User: The target is a serine aminopeptidase S33 domain-containing protein from Gammaproteobacteria: MNKNHFLIEGDAGPIEATLDQPESPERNAIAVCCHPHPVHGGAMTNKVIYTVSRTLAGLGIPSLRFNFRGVGESAGDYDEGKGEQQDLIKAIEWMREKYPNRPLWLAGFSFGSWIAALQAKRQGANQLISIAPPVNRFSFDEFEIPDCPWLVVQGDADEVVDPDAVFKWLEDLSVKPDVIRMEDAGHFFHSRLVELREQMEENLKQHLPENL

The starting design is a 66-residue minibinder: MKLTKKDKRFLERYYKRVKKLWEEYLKTKDLESFNKKIRKIRKYRRKANRLLNENQEFKSKYSFFI

Co-folded model of the target and the binder:
Amino acid sequence: MNKNHFLIEGDAGPIEATLDQPESPERNAIAVCCHPHPVHGGAMTNKVIYTVSRTLAGLGIPSLRFNFRGVGESAGDYDEGKGEQQDLIKAIEWMREKYPNRPLWLAGFSFGSWIAALQAKRQGANQLISIAPPVNRFSFDEFEIPDCPWLVVQGDADEVVDPDAVFKWLEDLSVKPDVIRMEDAGHFFHSRLVELREQMEENLKQHLPENL
Amino acid sequence: MKLTKKDKRFLERYYKRVKKLWEEYLKTKDLESFNKKIRKIRKYRRKANRLLNENQEFKSKYSFFI
């Protein structure tokens, strides 16, 4: 372990985490990024969530990735989203302790976007980023639309999360997020990760916090 | 990075086992039994994740299985 790769204290035991350091100029925010399904091979090294975290770091926002319980060096076992929300809470607490009084940005990919969404309002997020939200696989009944900008990115050739279900869900919302629809992109954005970064940067620059 | 024949066989066996356990869990909803069995193979999970992150061809194949 080193200064950018370490363990955080969690409810189920240690949580493995990596801090992606911000590029200059550093901005007044922190980010926490949630990886995809722990059982389906998800980890903080997943290339989609890594790309998201590095994009936020490139915008000047220190960005924490962490492994949910039972993944990598993180203790505990898969807990159907309940314990995984507690892992996220502990990751947020760690970032808030390290960087006091900064607005919180939450991001997640697939399963991780579900966990991030469930906590976004409760944690007072100032930006929510949802990559491929699995609305037809997990219940969003407890999701409360946060009082902040919300970005959804969805590939329309996604073979894991049904794009039509996502777009229908978004149409039915009383408050709509910004939506990036990536034509012909699959769930893992294979060969499209540079485009993913670029489209996220373009949207998010309208919400960037002040430089420190 | 090119996977060896041994690495390919390891990935196939590991994810076939995970897929079987996941399918059993979906039928039974027995989270405790699932986690007990997953713990027995957890030592292989780190190796599997590393190999998949280094080889995109296999990432699509096994993510779909689960």

Where do they meet?

Advisor: Mostly on target loops: Pro36 to Asn46, with helical Lys47 adjoining; the acidic, glycine-rich stretch from Gly70 to Glu80; and residues including Arg137, Glu159, Phe188 and His190. The structures and the effect of every mutation are computed, not measured. Each mutant builds on the working design, the best so far, and only improvements are kept.

User: Binder Arg39, in helix 2, forms a salt bridge with target Asp77. Does Arg39Tyr hurt binding?

Advisor: Yes, it is predicted to. No reliable pose emerges, but tyrosine has no positive charge, so losing the salt bridge is a likely cause.

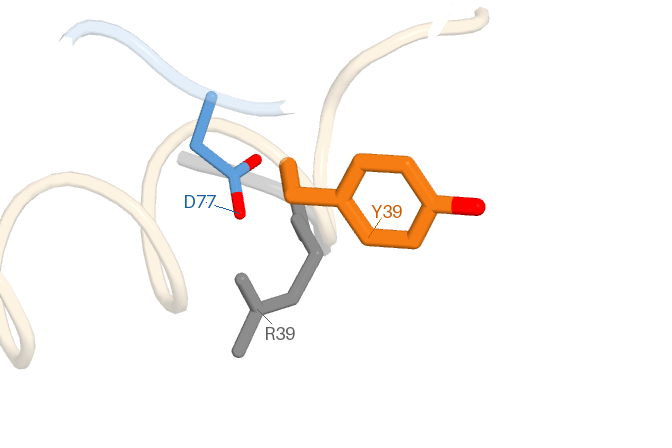
Arg39Tyr overlaid on the earlier pose near target Asp77, with the old side chain gray, the new one orange and target residues blue. The close-ups each come from a single predicted structure, whose polar contacts are dashed; the text follows the consensus of the predictions, so the two can differ.

User: Binder Tyr25, in helix 1, lies against target Glu80 and hydrogen-bonds to it. Tell me whether Tyr25Asn binds better or worse than the working design.

Advisor: Worse, by prediction, and its placement is uncertain. Asparagine can hydrogen-bond, but may be too short to reach.

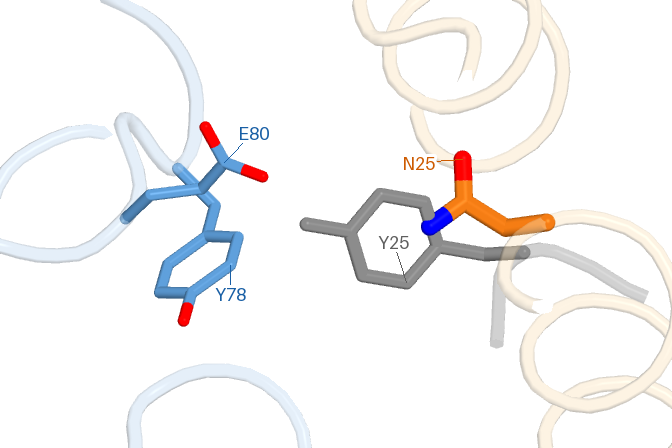
Tyr25Asn overlaid on the earlier pose, with target Tyr78 and Glu80.

User: Could Tyr25Ile, at that same contact with target Glu80, cost some grip?

Advisor: Yes, the modelled grip loosens, with no dependable pose. Isoleucine has no hydroxyl, suggesting that hydrophobic bulk alone is insufficient here.

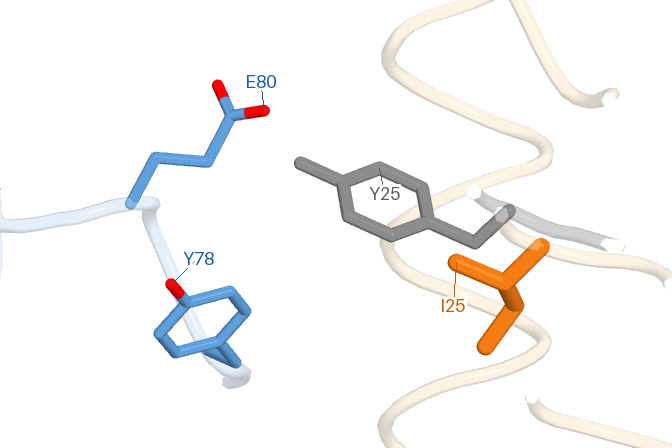
Tyr25Ile superimposed on the earlier pose beside target Tyr78 and Glu80.

User: Does Tyr25Trp, offering target Glu80 a different ring, hurt binding?

Advisor: Yes, predicted binding suffers, and the pose is again unresolved. Tryptophan is aromatic and can donate a hydrogen bond, so tyrosine's particular size and hydroxyl position probably matter.

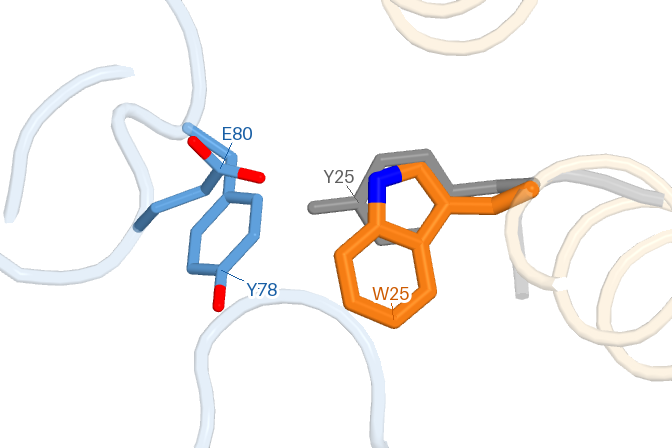
Tyr25Trp placed on the earlier pose, with target Tyr78 and Glu80.

User: Binder Asn53, in helix 2, hydrogen-bonds to target Thr45. Is binding better or worse with Asn53Asp?

Advisor: Better in the prediction, so it joins the working design. The aspartate only grazes target Thr45 and Lys47. Those contacts hardly explain the gain, though attraction to the positive lysine may contribute.

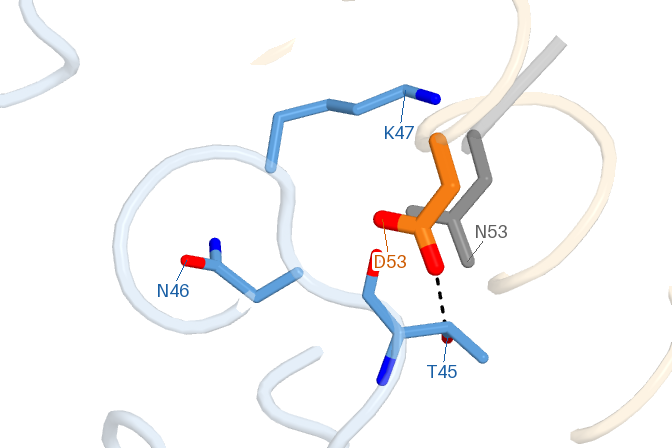
Asn53Asp with target Thr45, Asn46 and Lys47.

User: Binder Arg42, in helix 2, pairs with target Asp77 and hydrogen-bonds to the backbone of target Gly76. Could Arg42His weaken the grip?

Advisor: Yes, a looser grip is expected. Histidine trades both interactions for a hydrogen bond to the target's Gly70 backbone, and binder Phe65 leaves target Arg137. A shorter, mostly neutral side chain probably cannot replace the salt bridge.

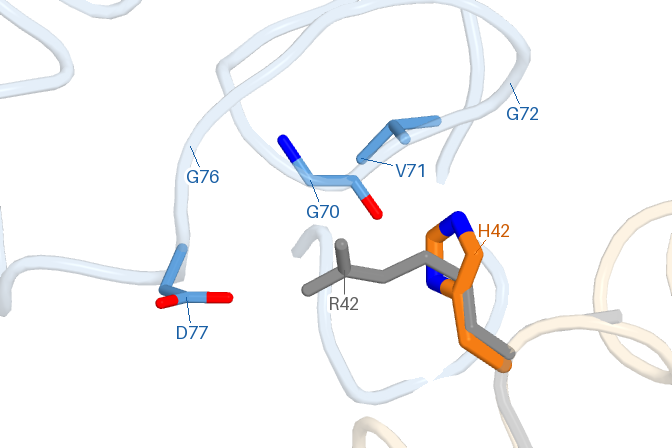
Arg42His with target Gly70, Val71, Gly72, Gly76 and Asp77.

User: Ile66 ends the binder's tail, its backbone now hydrogen-bonded to target Ser110. Does Ile66Glu hurt binding?

Advisor: No, computed binding is essentially unchanged, so isoleucine stays. Glutamate forms a salt bridge with target Arg137 instead, perhaps an even exchange.

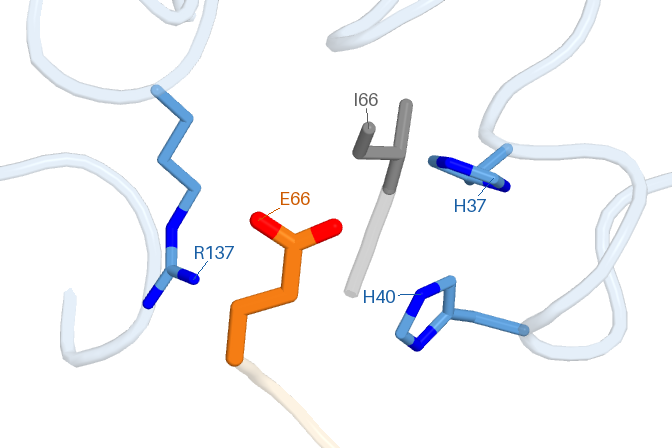
Ile66Glu with target His37, His40 and Arg137, the old binder overlaid on the new pose.

User: Binder Asp53 lightly touches target Thr45 and Lys47. Tell me whether Asp53Trp leaves binding better or worse.

Advisor: Worse, as modelled. Tryptophan rests against target Thr45, Lys47 and Tyr50, and binder Ile66 gains contacts with target His37 and Arg137 while binder Phe65 loses that arginine. The added contact apparently fails to make up for losing a small, negative side chain.

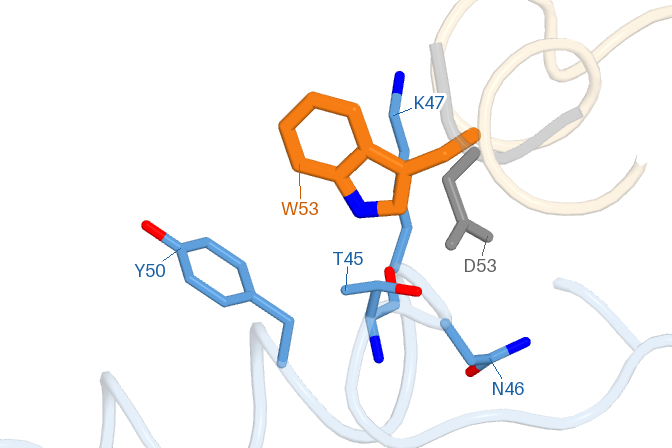
Asp53Trp with target Thr45, Asn46, Lys47 and Tyr50.

User: Phe65, in the binder's tail, sits against target His40 and Arg137. Could Phe65Ser cost some grip?

Advisor: Yes, the predicted grip slackens. Serine keeps only the histidine contact, and probably offers too little surface to replace the ring.

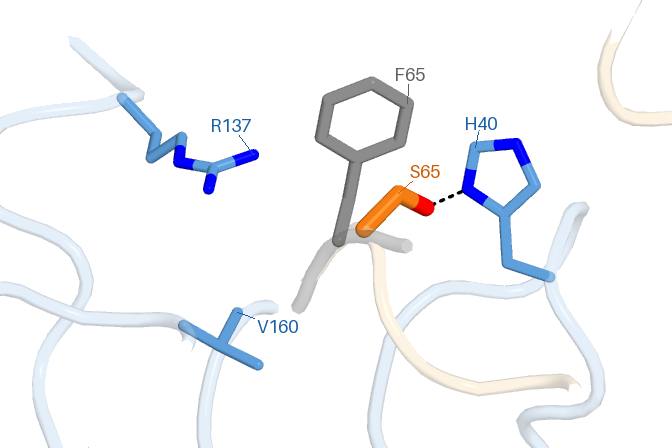
Phe65Ser with target His40, Arg137 and Val160.

User: Binder Trp22, in helix 1, nestles against target His37, Val39, His40 and Tyr78. Does Trp22Phe hurt binding?

Advisor: No, predicted binding is about the same, and tryptophan stays. Phenylalanine touches only target His40, and binder Phe65 loses target Arg137. The contacts don't explain this tolerance; a smaller ring may suffice.

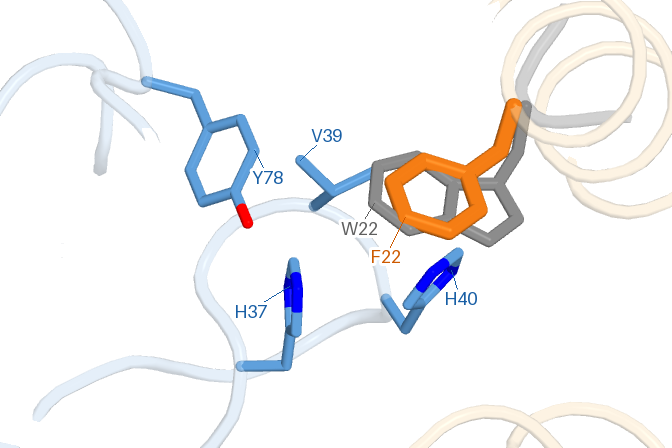
Trp22Phe with target His37, Val39, His40 and Tyr78.

User: Binder Gln56, in helix 3, brushes target Lys47 and His190. Is Gln56Pro better or worse than the working design?

Advisor: Neither; modelled binding looks about equal, so it is not kept. Proline just skims target His190, and binder Ile66 replaces Phe65 against target Arg137. The glutamine seems to contribute little.

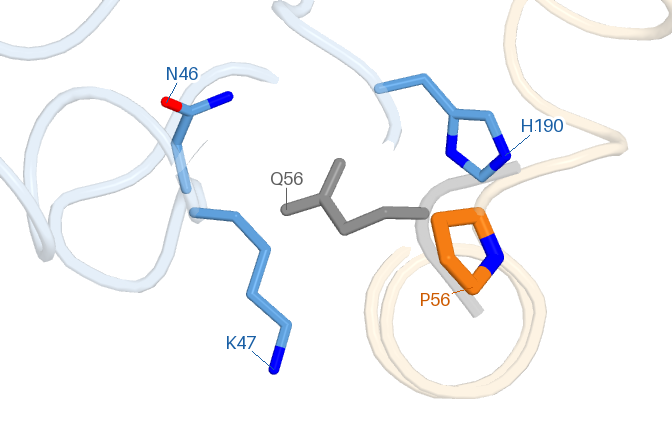
Gln56Pro with target Asn46, Lys47 and His190.

User: Binder Leu31, in helix 2, leans on target Glu80. Could Leu31Arg loosen the binder's hold?

Advisor: Yes, the predicted hold is far weaker, with no trustworthy pose. Despite the nearby acid, the position may need compact hydrophobic packing, which a long, charged side chain would disrupt.

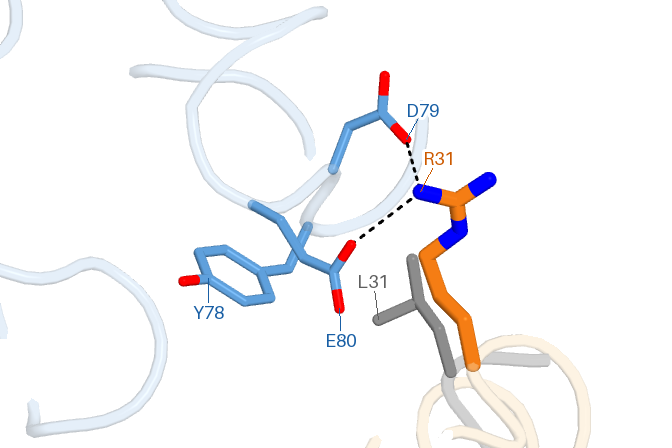
Leu31Arg with target Tyr78, Asp79 and Glu80.

User: Binder Lys59, in helix 3, lies against target Phe188. Does Lys59Tyr hurt binding?

Advisor: No, it is predicted to help, and is carried forward. Tyrosine keeps that contact, plausibly with a better fit between rings. The tail's contacts may also contribute: binder Phe65 switches from target Arg137 to Phe188, while binder Ile66 meets target Arg137 and forms a backbone-to-backbone hydrogen bond with target His37.

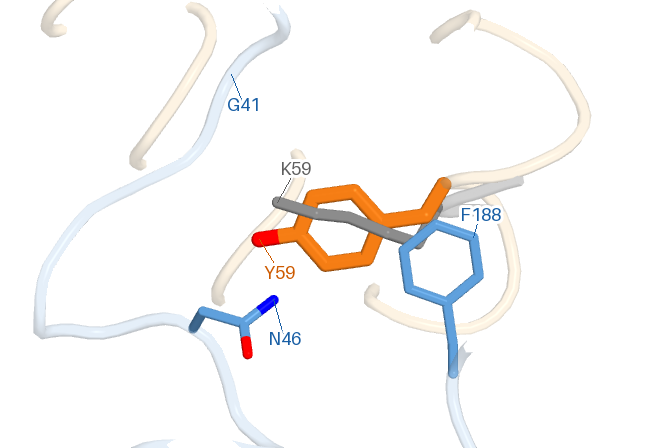
Lys59Tyr with target Gly41, Asn46 and Phe188.

User: Binder Ser60, in helix 3, hydrogen-bonds to target Glu159. Tell me whether Ser60Val binds better or worse.

Advisor: Neither, by prediction, so serine remains. Valine packs against target Glu159 and Phe188, while binder Tyr15 loses target Gly41. The new packing may roughly offset the losses.

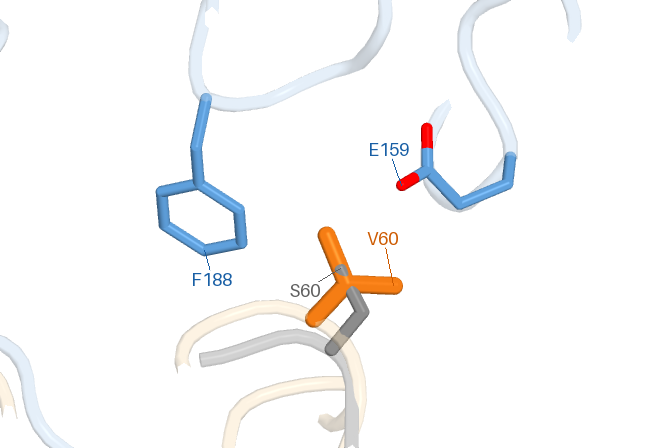
Ser60Val with target Glu159 and Phe188.

User: Binder Arg45, in helix 2, hydrogen-bonds to the target's Gly70 backbone. Could Arg45Gln cost some grip?

Advisor: No, the computed grip tightens, and the mutation is kept. Glutamine hydrogen-bonds to the target backbone at Gly70 and Gly72 and touches Val71 between them, although binder Phe65 leaves target Phe188. The shorter amide, both donor and acceptor, probably suits this loop better.

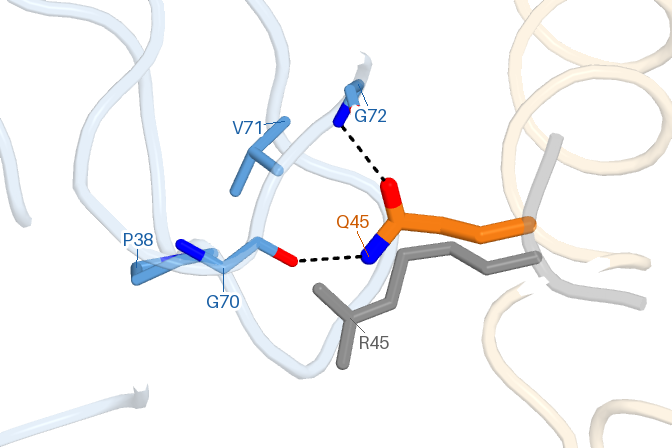
Arg45Gln with target Pro38, Gly70, Val71 and Gly72.

User: Binder Gln56 now rests on target Lys47. Does Gln56Ser hurt binding?

Advisor: No, predicted binding improves, and serine enters the working design. It rests on the same lysine, so the contacts leave the gain unexplained.

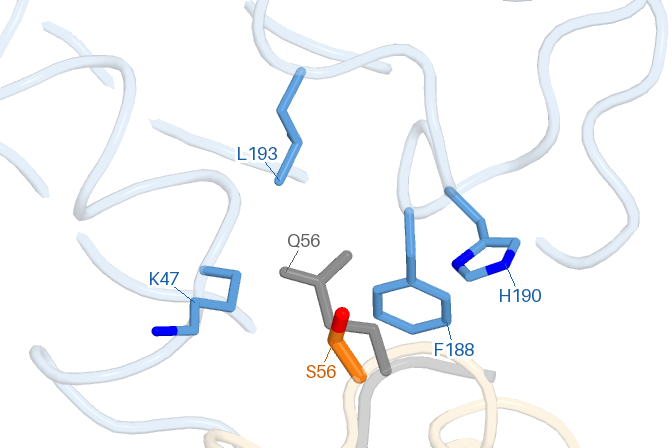
Gln56Ser with target Lys47, Phe188, His190 and Leu193.

User: Binder Val18, in helix 1, scarcely reaches target Val39. Does Val18Phe leave binding better or worse?

Advisor: Worse, as predicted. Phenylalanine presses on target Val39 and His40, but binder Tyr15 loses target Gly41, and binder Gln45 and Ile66 lose hydrogen bonds to target Gly70 and Arg137, respectively. The larger ring may push the surrounding interface out of place.

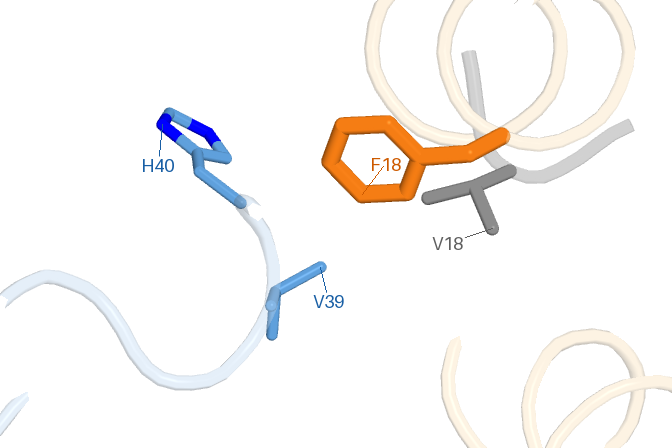
Val18Phe with target Val39 and His40.

User: Which design comes out best?

Advisor: The one carrying Arg45Gln/Asn53Asp/Gln56Ser/Lys59Tyr, which has a confidently modelled interface and is predicted to bind far better than the start: MKLTKKDKRFLERYYKRVKKLWEEYLKTKDLESFNKKIRKIRKYQRKANRLLDENSEFYSKYSFFI

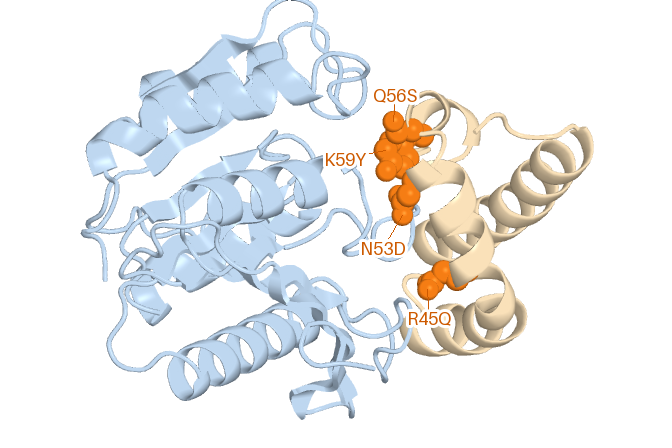
The final complex, with the target pale blue, the binder pale orange and side chains that differ from the start as orange spheres.

User: What does this target want from a binder?

Advisor: Along the acidic loop, the predictions favor binder Arg39 and Arg42 paired with target Asp77, and binder Tyr25 and hydrophobic Leu31 against target Glu80. They also favor an amide at binder position 45 for the target's glycine backbones, a small acid at 53 near target Thr45 and Lys47, and serine at 56 beside that lysine. Aromatic rings suit binder position 59, against target Phe188, and 65, against target His40. In the final model, binder Tyr59 also hydrogen-bonds to target Asn46 and the Lys47 backbone.

Binder Trp22 covers the patch around target His40, though phenylalanine does about as well, and binder positions 60 and 66 each tolerate the replacement tried. Binder Phe34, Asn35, Arg46 and Phe64 make further contacts whose importance is untested.

The predictions argue against arginine at binder position 31 above all, and against replacing Tyr25, removing the charge at 39 or 42, shrinking 65 to serine, or putting bulky rings at 18 or 53, even where they add contact.